# Side-chain changes in a nanobody against a fimbrial protein

The starting design is a 122-residue nanobody with no reliably predicted position on its target, a fimbrial protein. Every statement here about better or worse binding comes from a calculation on a modelled interface, and neither structures nor outcomes are measured.

Target sequence: MIKQLTLASAITAAMALAPLTAHAFDGTVTITGTLSGATCDVKINNGSNNATVGLPGVSASTLSSKGATTGATNFTIALSNCTNATGKSVRTFFEAGPNVNTADGTLTNRAVSNAATNVSVQLLDIDGYALKAGDASQRNPSKTSVPIVNNGATMVYGAQYYAQGAATAGDVSTSVTYSIDYL

Starting nanobody: EVQLVESGGGVVQPGGSLRLSCAASGFTFSDYVMYWYRQAAGIERELIASINRGGLEYYVDSVKGRFTISRDNSENTMYLQMNSLRAEDTGLYYCASSKRPYGLSSTFIDYWGQGTLVTVSS

Here is the predicted structure of the unmutated complex.
């Protein structure tokens, strides 16, 4: 009894807490750097070159039809100590891989138990628009890149839930590998 | 001509709230990333929050959870809701914009507002 009421049914007494839902998503995206002849040190969310990004809990009802999105969450990719980088710009390329849905570039849910269905993770580019992991459109010359200044650069990306249909509640866990394009 | 005009600053006690507005004109608002910067006395301007063209929000750790940035593209206006204000939040708050989001560096800001003063004191 008590543990099932810790989030939702407490008399939360005018505290501005978000409504508790019985079927919220709890999601994570693991972002893994590829090894390269990098000219910069890379940190994600001021941590390491690998990181886990937590997505907020959301109601499955917000993802009721294909193309619906919710839960947008930023993360930073910061470059520092860049060498031989004068005049260059950077942009992150999110790689193809086993979790990438090749039709829409979203990241498939790989939760091993209690998995949410009809939901994937969509990445958002520096401009806040959807990007397709693994797809060459990430390298379109019109896409924004960040100039290296003072041997560094900071890029802000996002991740959000993306409905593949009427989603069912459960856990979301997925991953993507990235590399840095030096332009 | 491009203008960014901040408003909503004032004097507030610790724990209080303020809502800042930035009215923009002279450019296509929806094409720009919008920023709030803060400058305390004797300190360089520092980024506190941004909202990009797609609406993705970014906050520095010192304001995360207390401040909320938003934009209304139909009104050409950006907002900063500031809750649980602290004495260290005192400063001049600047609206800024950039057409090309070159990351978080102030080097690439295209336009600056004049600032609105926020004072948090008992």
């Amino acid at each position: 009894m008590i543990k099932q009421l810790t989030l939702a049914s407490a008399i939360t007494a005018a505290m501005a807490l978000a409504p508790l839902t019985a079927h919220a998503f709890d999601g994570t995206v693991t972002i893994t750097g590829t090894l390269s002849g990098a000219t910069c040190d890379v940190k994600i969310n001021n941590g390491s070159n690998n990181a886990t990004v937590g997505l907020p809990g959301v109601s499955a009802s917000t993802l009721s039809s294909k193309g619906a999105t919710t839960g947008a969450t930023n993360f930073t990719i910061a470059l520092s100590n860049c060498t031989n980088a004068t005049g260059k710009s950077v942009r992150t390329f999110f790689e193809a891989g086993p979790n990438v849905n090749t039709a829409d570039g979203t990241l498939t849910n790989r939760a091993v138990s209690n998995a949410a269905t009809n939901v994937s993770v969509q990445l958002l580019d520096i401009d806040g628009y959807a990007l397709k992991a693994g797809d060459a459109s990430q390298r379109n010359p019109s896409k924004t890149s960040v100039p290296i200044v003072n041997n560094g650069a900071t890029m802000v990306y996002g991740a959000q839930y993306y409905a593949q249909g009427a989603a069912t509640a459960g856990d979301v866990s997925t991953s993507v590998t990235y590399s840095i394009d030096y332009l | 001509e491009v203008q960014l005009v901040e408003s909503g600053g004032g004097v507030v006690q610790p724990g209080g709230s303020l809502r800042l507005s930035c009215a923009a004109s002279g450019f296509t608002f929806s094409d720009y990333v919008m920023y709030w910067y803060r400058q305390a006395a004797g300190i360089e301007r520092e980024l506190i929050a941004s909202i990009n063209r797609g609406g993705l929000e970014y906050y520095v750790d010192s304001v995360k959870g207390r401040f909320t940035i938003s934009r209304d593209n139909s009104e050409n206006t950006m907002y900063l809701q500031m809750n649980s204000l602290r004495a260290e939040d005192t400063g001049l708050y600047y609206c800024a914009s950039s057409k090309r989001p070159y990351g978080l560096s102030s080097t690439f800001i295209d336009y600056w507002g004049q600032g609105t003063l926020v004072t948090v004191s008992s």

Residues are numbered sequentially along each chain, without an antibody numbering scheme. All changes are in the nanobody, and each variant is compared with the parent sequence, the best design up to that point.

## L104P/T107V

The CDR3 pair L104P/T107V is predicted to bind worse than the parent sequence. Proline restricts the backbone and valine removes a hydroxyl, but neither design docks convincingly, so contacts cannot explain the result.

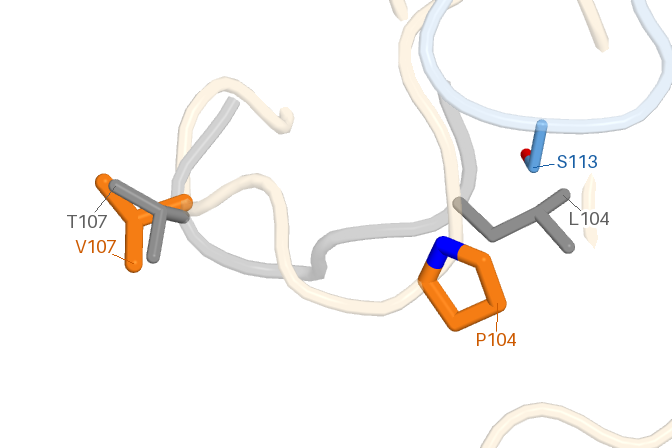
L104P/T107V near target S113, with the earlier binder laid onto the new pose, old side chains in gray, new ones in orange and target residues in blue. The close-ups each come from a single predicted structure, whose polar contacts are dashed; the description keeps to bonds found in a majority of the models.

## F108L

F108L, also in CDR3, underperforms in silico. Leucine stays hydrophobic but gives up the aromatic ring. With no dependable pose, any role for that ring is conjecture.

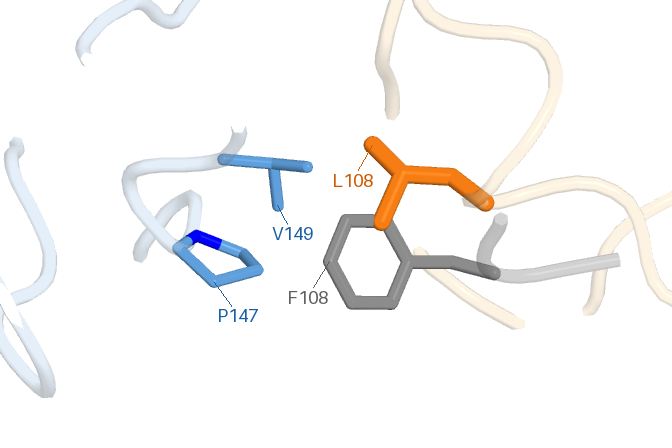
F108L beside target P147 and V149.

## L56I/Y102E

The calculation disfavors L56I/Y102E. A side-chain branch moves closer to the backbone in CDR2, and an acid replaces an aromatic residue in CDR3. Placement remains uncertain, and the two effects cannot be separated.

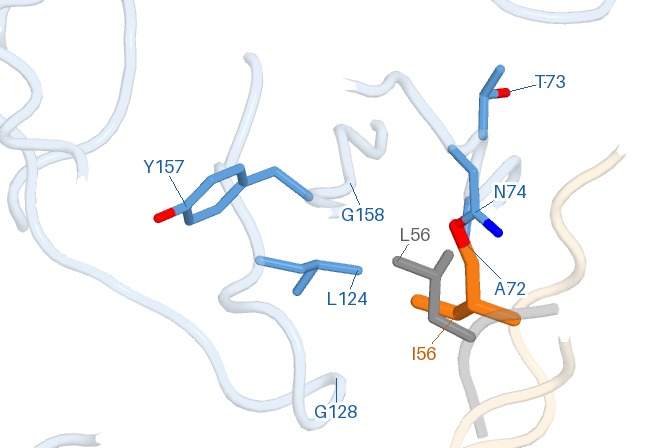
L56I among target residues including A72, N74 and Y157.

## Y58Q/G103Y

Y58Q/G103Y is predicted to bind worse. CDR2 loses a ring, while CDR3 gains one in place of a flexible glycine. The model again offers no trustworthy contacts, and the starting design remains the parent sequence.

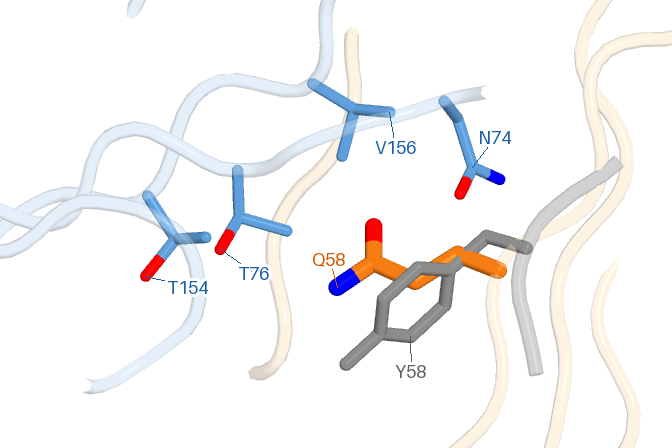
Y58Q with target N74, T76, T154 and V156.

## V33F/P101S

V33F/P101S outperforms the parent sequence by a wide margin in silico. The nanobody now takes a defined position. F33 in CDR1 rests against target loop residues I126 and D127, while S101 in CDR3 grazes target I126 and the stretch from T144 to P147.

The larger ring may fill space that valine cannot reach, and serine may free CDR3 from a constraint imposed by proline. This comparison cannot divide the credit. Both changes are carried forward.

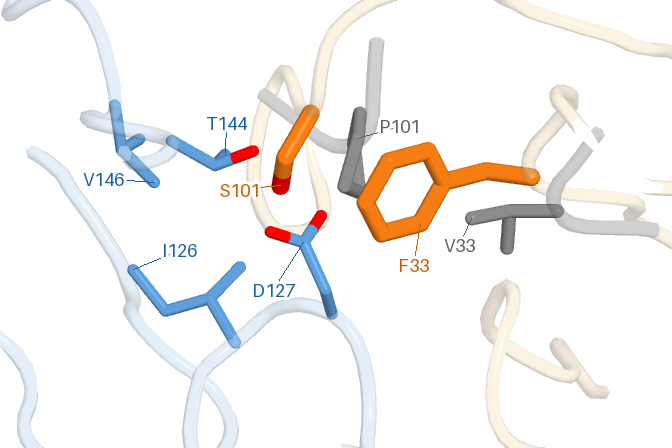
V33F/P101S with target I126, D127, T144 and V146.

## S101G

S101G is disfavored by the calculation. Glycine still brushes target I126, T144 and V146, but loses serine's light contacts with S145 and P147. A small side chain seems to serve better here than none, perhaps also because glycine loosens the loop.

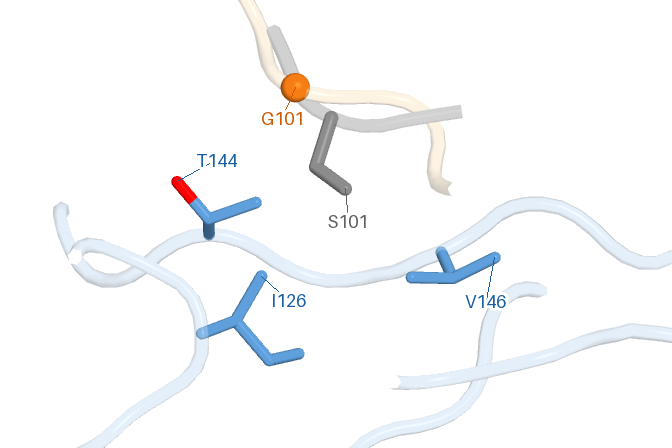
S101G near target I126, T144 and V146.

## F33S/R53Y

Predicted binding is far worse with F33S/R53Y. In the parent sequence, R53 of CDR2 forms a salt bridge and a main-chain hydrogen bond with target D127 and lies against target Y129. The nanobody's F33 meets the same loop. The variant removes both the positive charge and the F33 ring and has no reliable pose, though either change could be responsible.

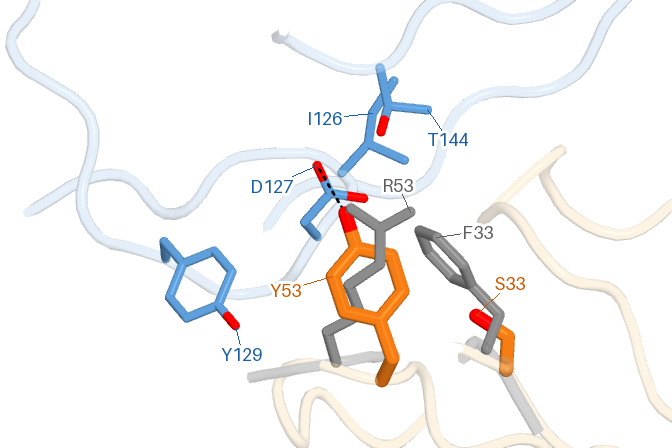
F33S/R53Y with target I126, D127, Y129 and T144.

## E57P

E57P, in CDR2, is predicted to bind far better. Glutamate and proline both hydrogen-bond to target N74 through the backbone, so the direct contact does not explain the gain. Elsewhere, the nanobody's F33 gains contact with target T144.

Proline may hold CDR2 in a suitable shape, or the removal of a negative charge may help. E57P joins the parent sequence.

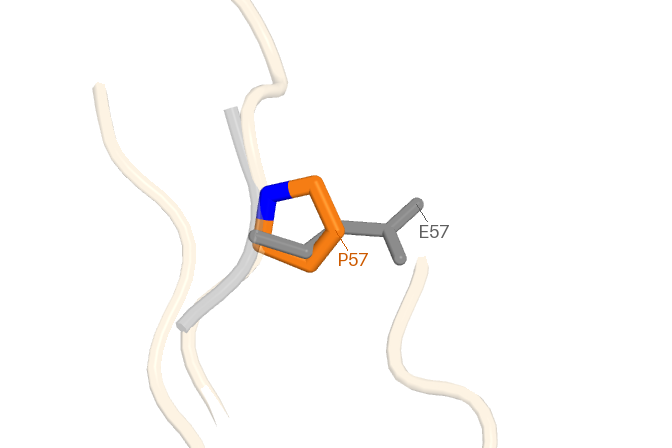
E57P, with no target residue close enough to be drawn.

## F108S

F108S underperforms the new parent sequence in silico. The phenylalanine covers target P147 and V149, a nonpolar patch on a loop, whereas serine only skims P147. A short polar group probably leaves that patch exposed.

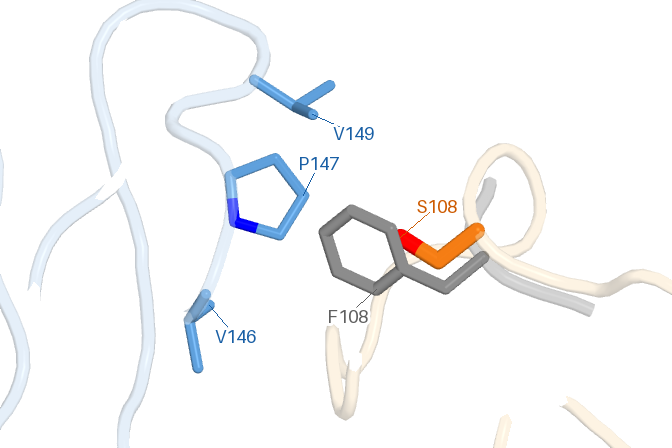
F108S beside target V146, P147 and V149.

## Y58T

The calculation strongly disfavors Y58T. Tyrosine spans target strand residues T76 and V156, but threonine reaches only V156. The ring's length and breadth appear to matter for covering both at once.

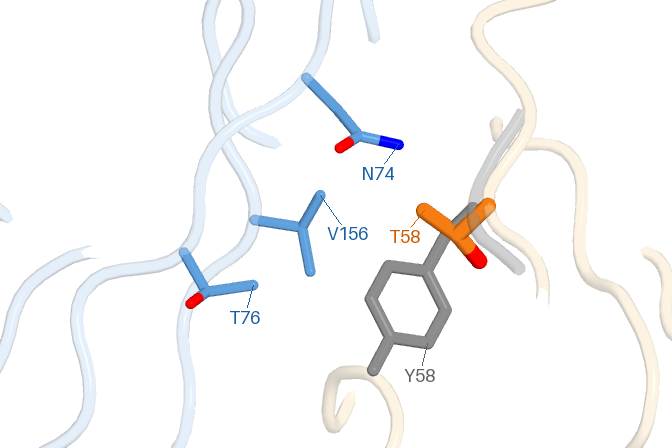
Y58T with target N74, T76 and V156.

## S101P

S101P, which restores the starting residue, is predicted to bind far worse. In the current parent sequence, serine hydrogen-bonds to the backbone of target S145 and sits against P147. Proline, which cannot donate a hydrogen bond, contacts target T144 instead.

The effects spread: nanobody Y102 leaves target I126 and V156 for P147, and nanobody F33 loses target T144. This suggests that serine helps arrange CDR3, and that it contributes to the earlier gain from V33F/P101S.

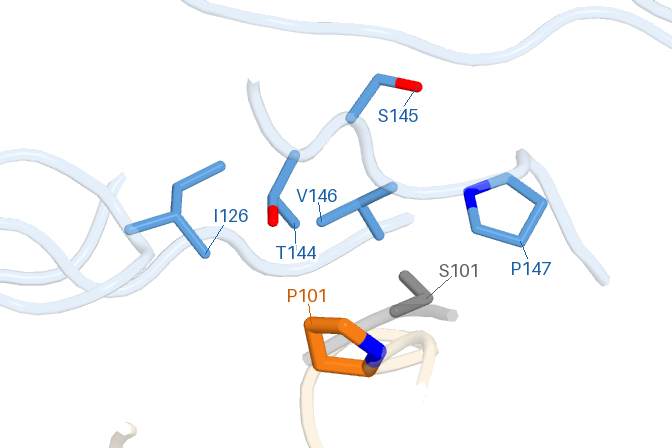
S101P with target I126 and T144 through P147.

## G54R

G54R underperforms badly in silico. This CDR2 glycine shares a main-chain hydrogen bond with target D127, whereas arginine lies against target G128 and Y129. Its nanobody neighbors N52 and R53 lose their hydrogen bonds to the target backbone, and F33 loses contact with target T144. The bulky side chain probably pushes CDR2 out of its close fit.

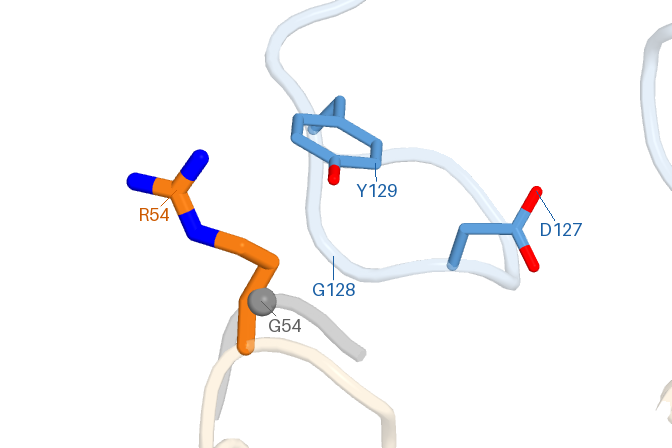
G54R beside target D127, G128 and Y129.

## N52H/L104Q

N52H/L104Q is heavily disfavored by the calculation. In the parent sequence, N52 hydrogen-bonds to the backbone of target I126 and touches D127, while L104 covers target T154 and V156. The variant cannot be placed with confidence. Histidine may spoil the hydrogen-bond geometry, and glutamine may be too polar for the strand surface, but neither is tested alone.

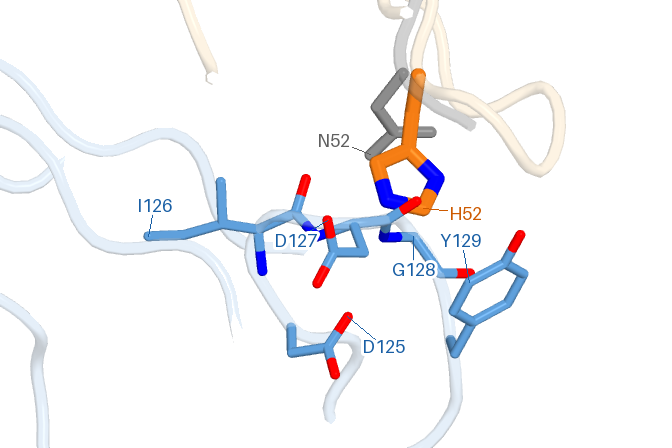
N52H near target D125 through Y129, with the variant laid onto the earlier design's pose.

## Y58Q/R100Y

Y58Q/R100Y is predicted to bind much worse, and its position on the target becomes uncertain. The parent's Y58 rests on target T76 and V156, while R100 in CDR3 only grazes target T144 and S145. Given the Y58T result, losing the ring is a plausible cause, although R100Y may contribute.

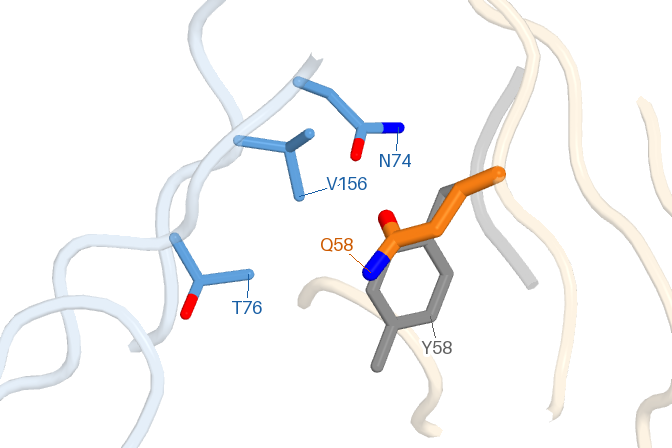
Y58Q near target N74, T76 and V156.

## N52K/R53L

In silico, N52K/R53L greatly underperforms and yields no dependable pose. Both original side chains engage the target loop around D127, and in this parent sequence R53 also hydrogen-bonds to target T144. Leucine can supply neither that bond nor the salt bridge. Lysine keeps a positive charge nearby, which suggests that charge alone is insufficient without the matching geometry.

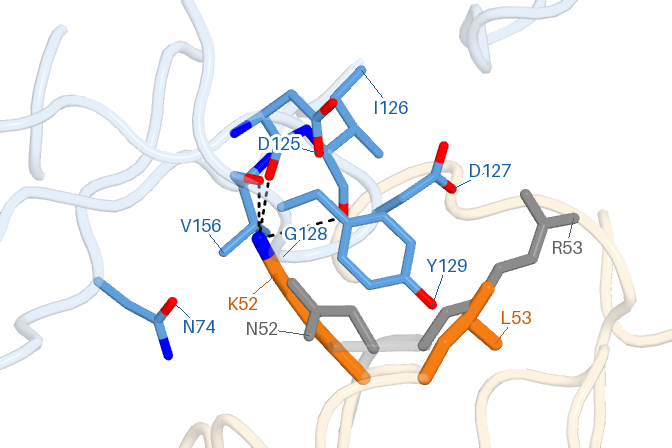
N52K/R53L with target N74, D125 through Y129, and V156.

## R53S

R53S alone is predicted to bind far worse. Serine keeps contact with target Y129 but loses the salt bridge and main-chain bond to D127 and the hydrogen bond to T144. Nanobody F33 also parts from target T144. Arginine's reach and charge appear to let one residue hold two target loops.

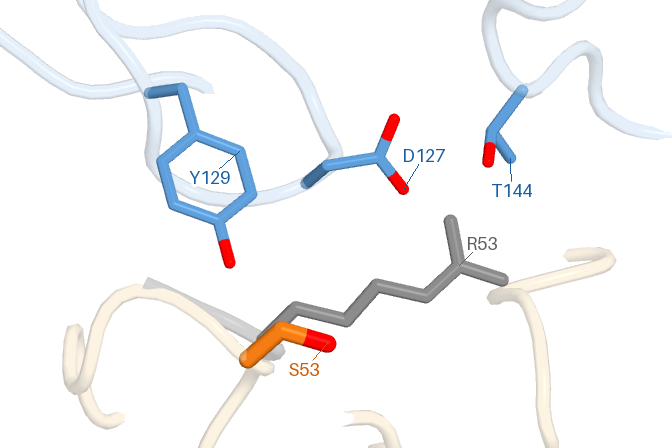
R53S with target D127, Y129 and T144.

## F108R

The calculation disfavors F108R. Arginine makes no consistent contact with the target, where phenylalanine covers P147 and V149. Nanobody S106 gains a hydrogen bond to the backbone of target P147 and contact with V149, apparently without making up the loss. Since leucine and serine also underperform, a broad nonpolar ring seems to suit this position best.

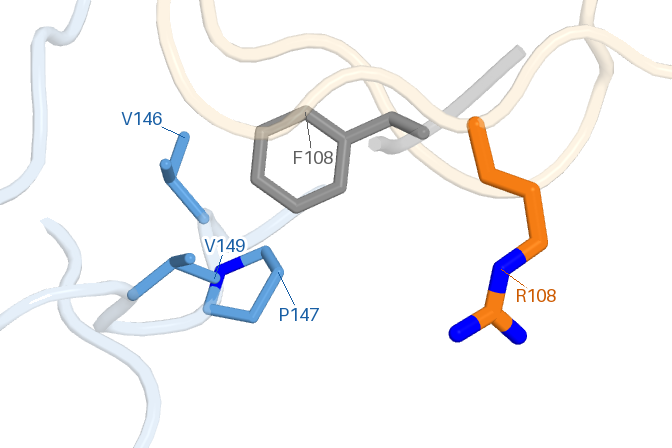
F108R beside target V146, P147 and V149.

## The best design: V33F/E57P/P101S

The best design carries V33F/E57P/P101S. It is predicted to bind far better than the start, and its interface is modelled with confidence.

Final nanobody: EVQLVESGGGVVQPGGSLRLSCAASGFTFSDYFMYWYRQAAGIERELIASINRGGLPYYVDSVKGRFTISRDNSENTMYLQMNSLRAEDTGLYYCASSKRSYGLSSTFIDYWGQGTLVTVSS

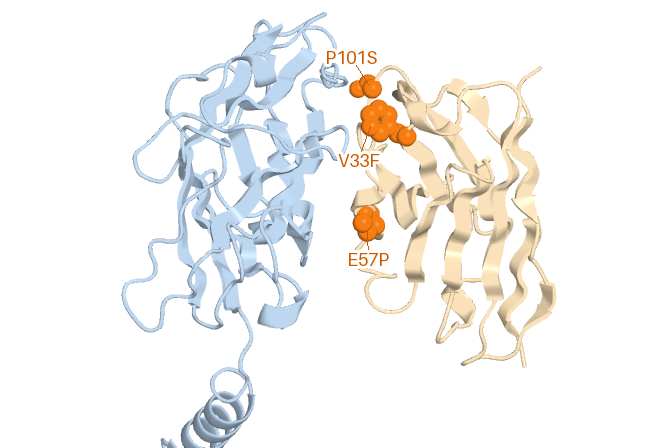
The whole final complex, with the target in pale blue, the binder in pale orange and the V33F/E57P/P101S side chains as orange spheres.

## What this target wants from a binder

The predictions favor a close polar fit between CDR2 and the target loop around D127. Nanobody R53 supplies a long, positively charged side chain, and G54 seems to let the backbones meet. N52 adds a hydrogen bond, though it is changed only in pairs. Proline is favored over glutamate at nanobody position 57, whereas position 101 favors a small hydrogen-bond donor, serine, over proline or glycine.

Around this center, the predictions favor aromatic side chains: nanobody Y58 over target T76 and V156, and nanobody F108 over target P147 and V149. The nanobody's F33, L56, Y102 and L104 provide further packing in the model, although no variant isolates their contributions.

The calculations argue against adding bulk at nanobody position 54, removing the arginine at 53, replacing the rings at 58 or 108, or placing proline at 101.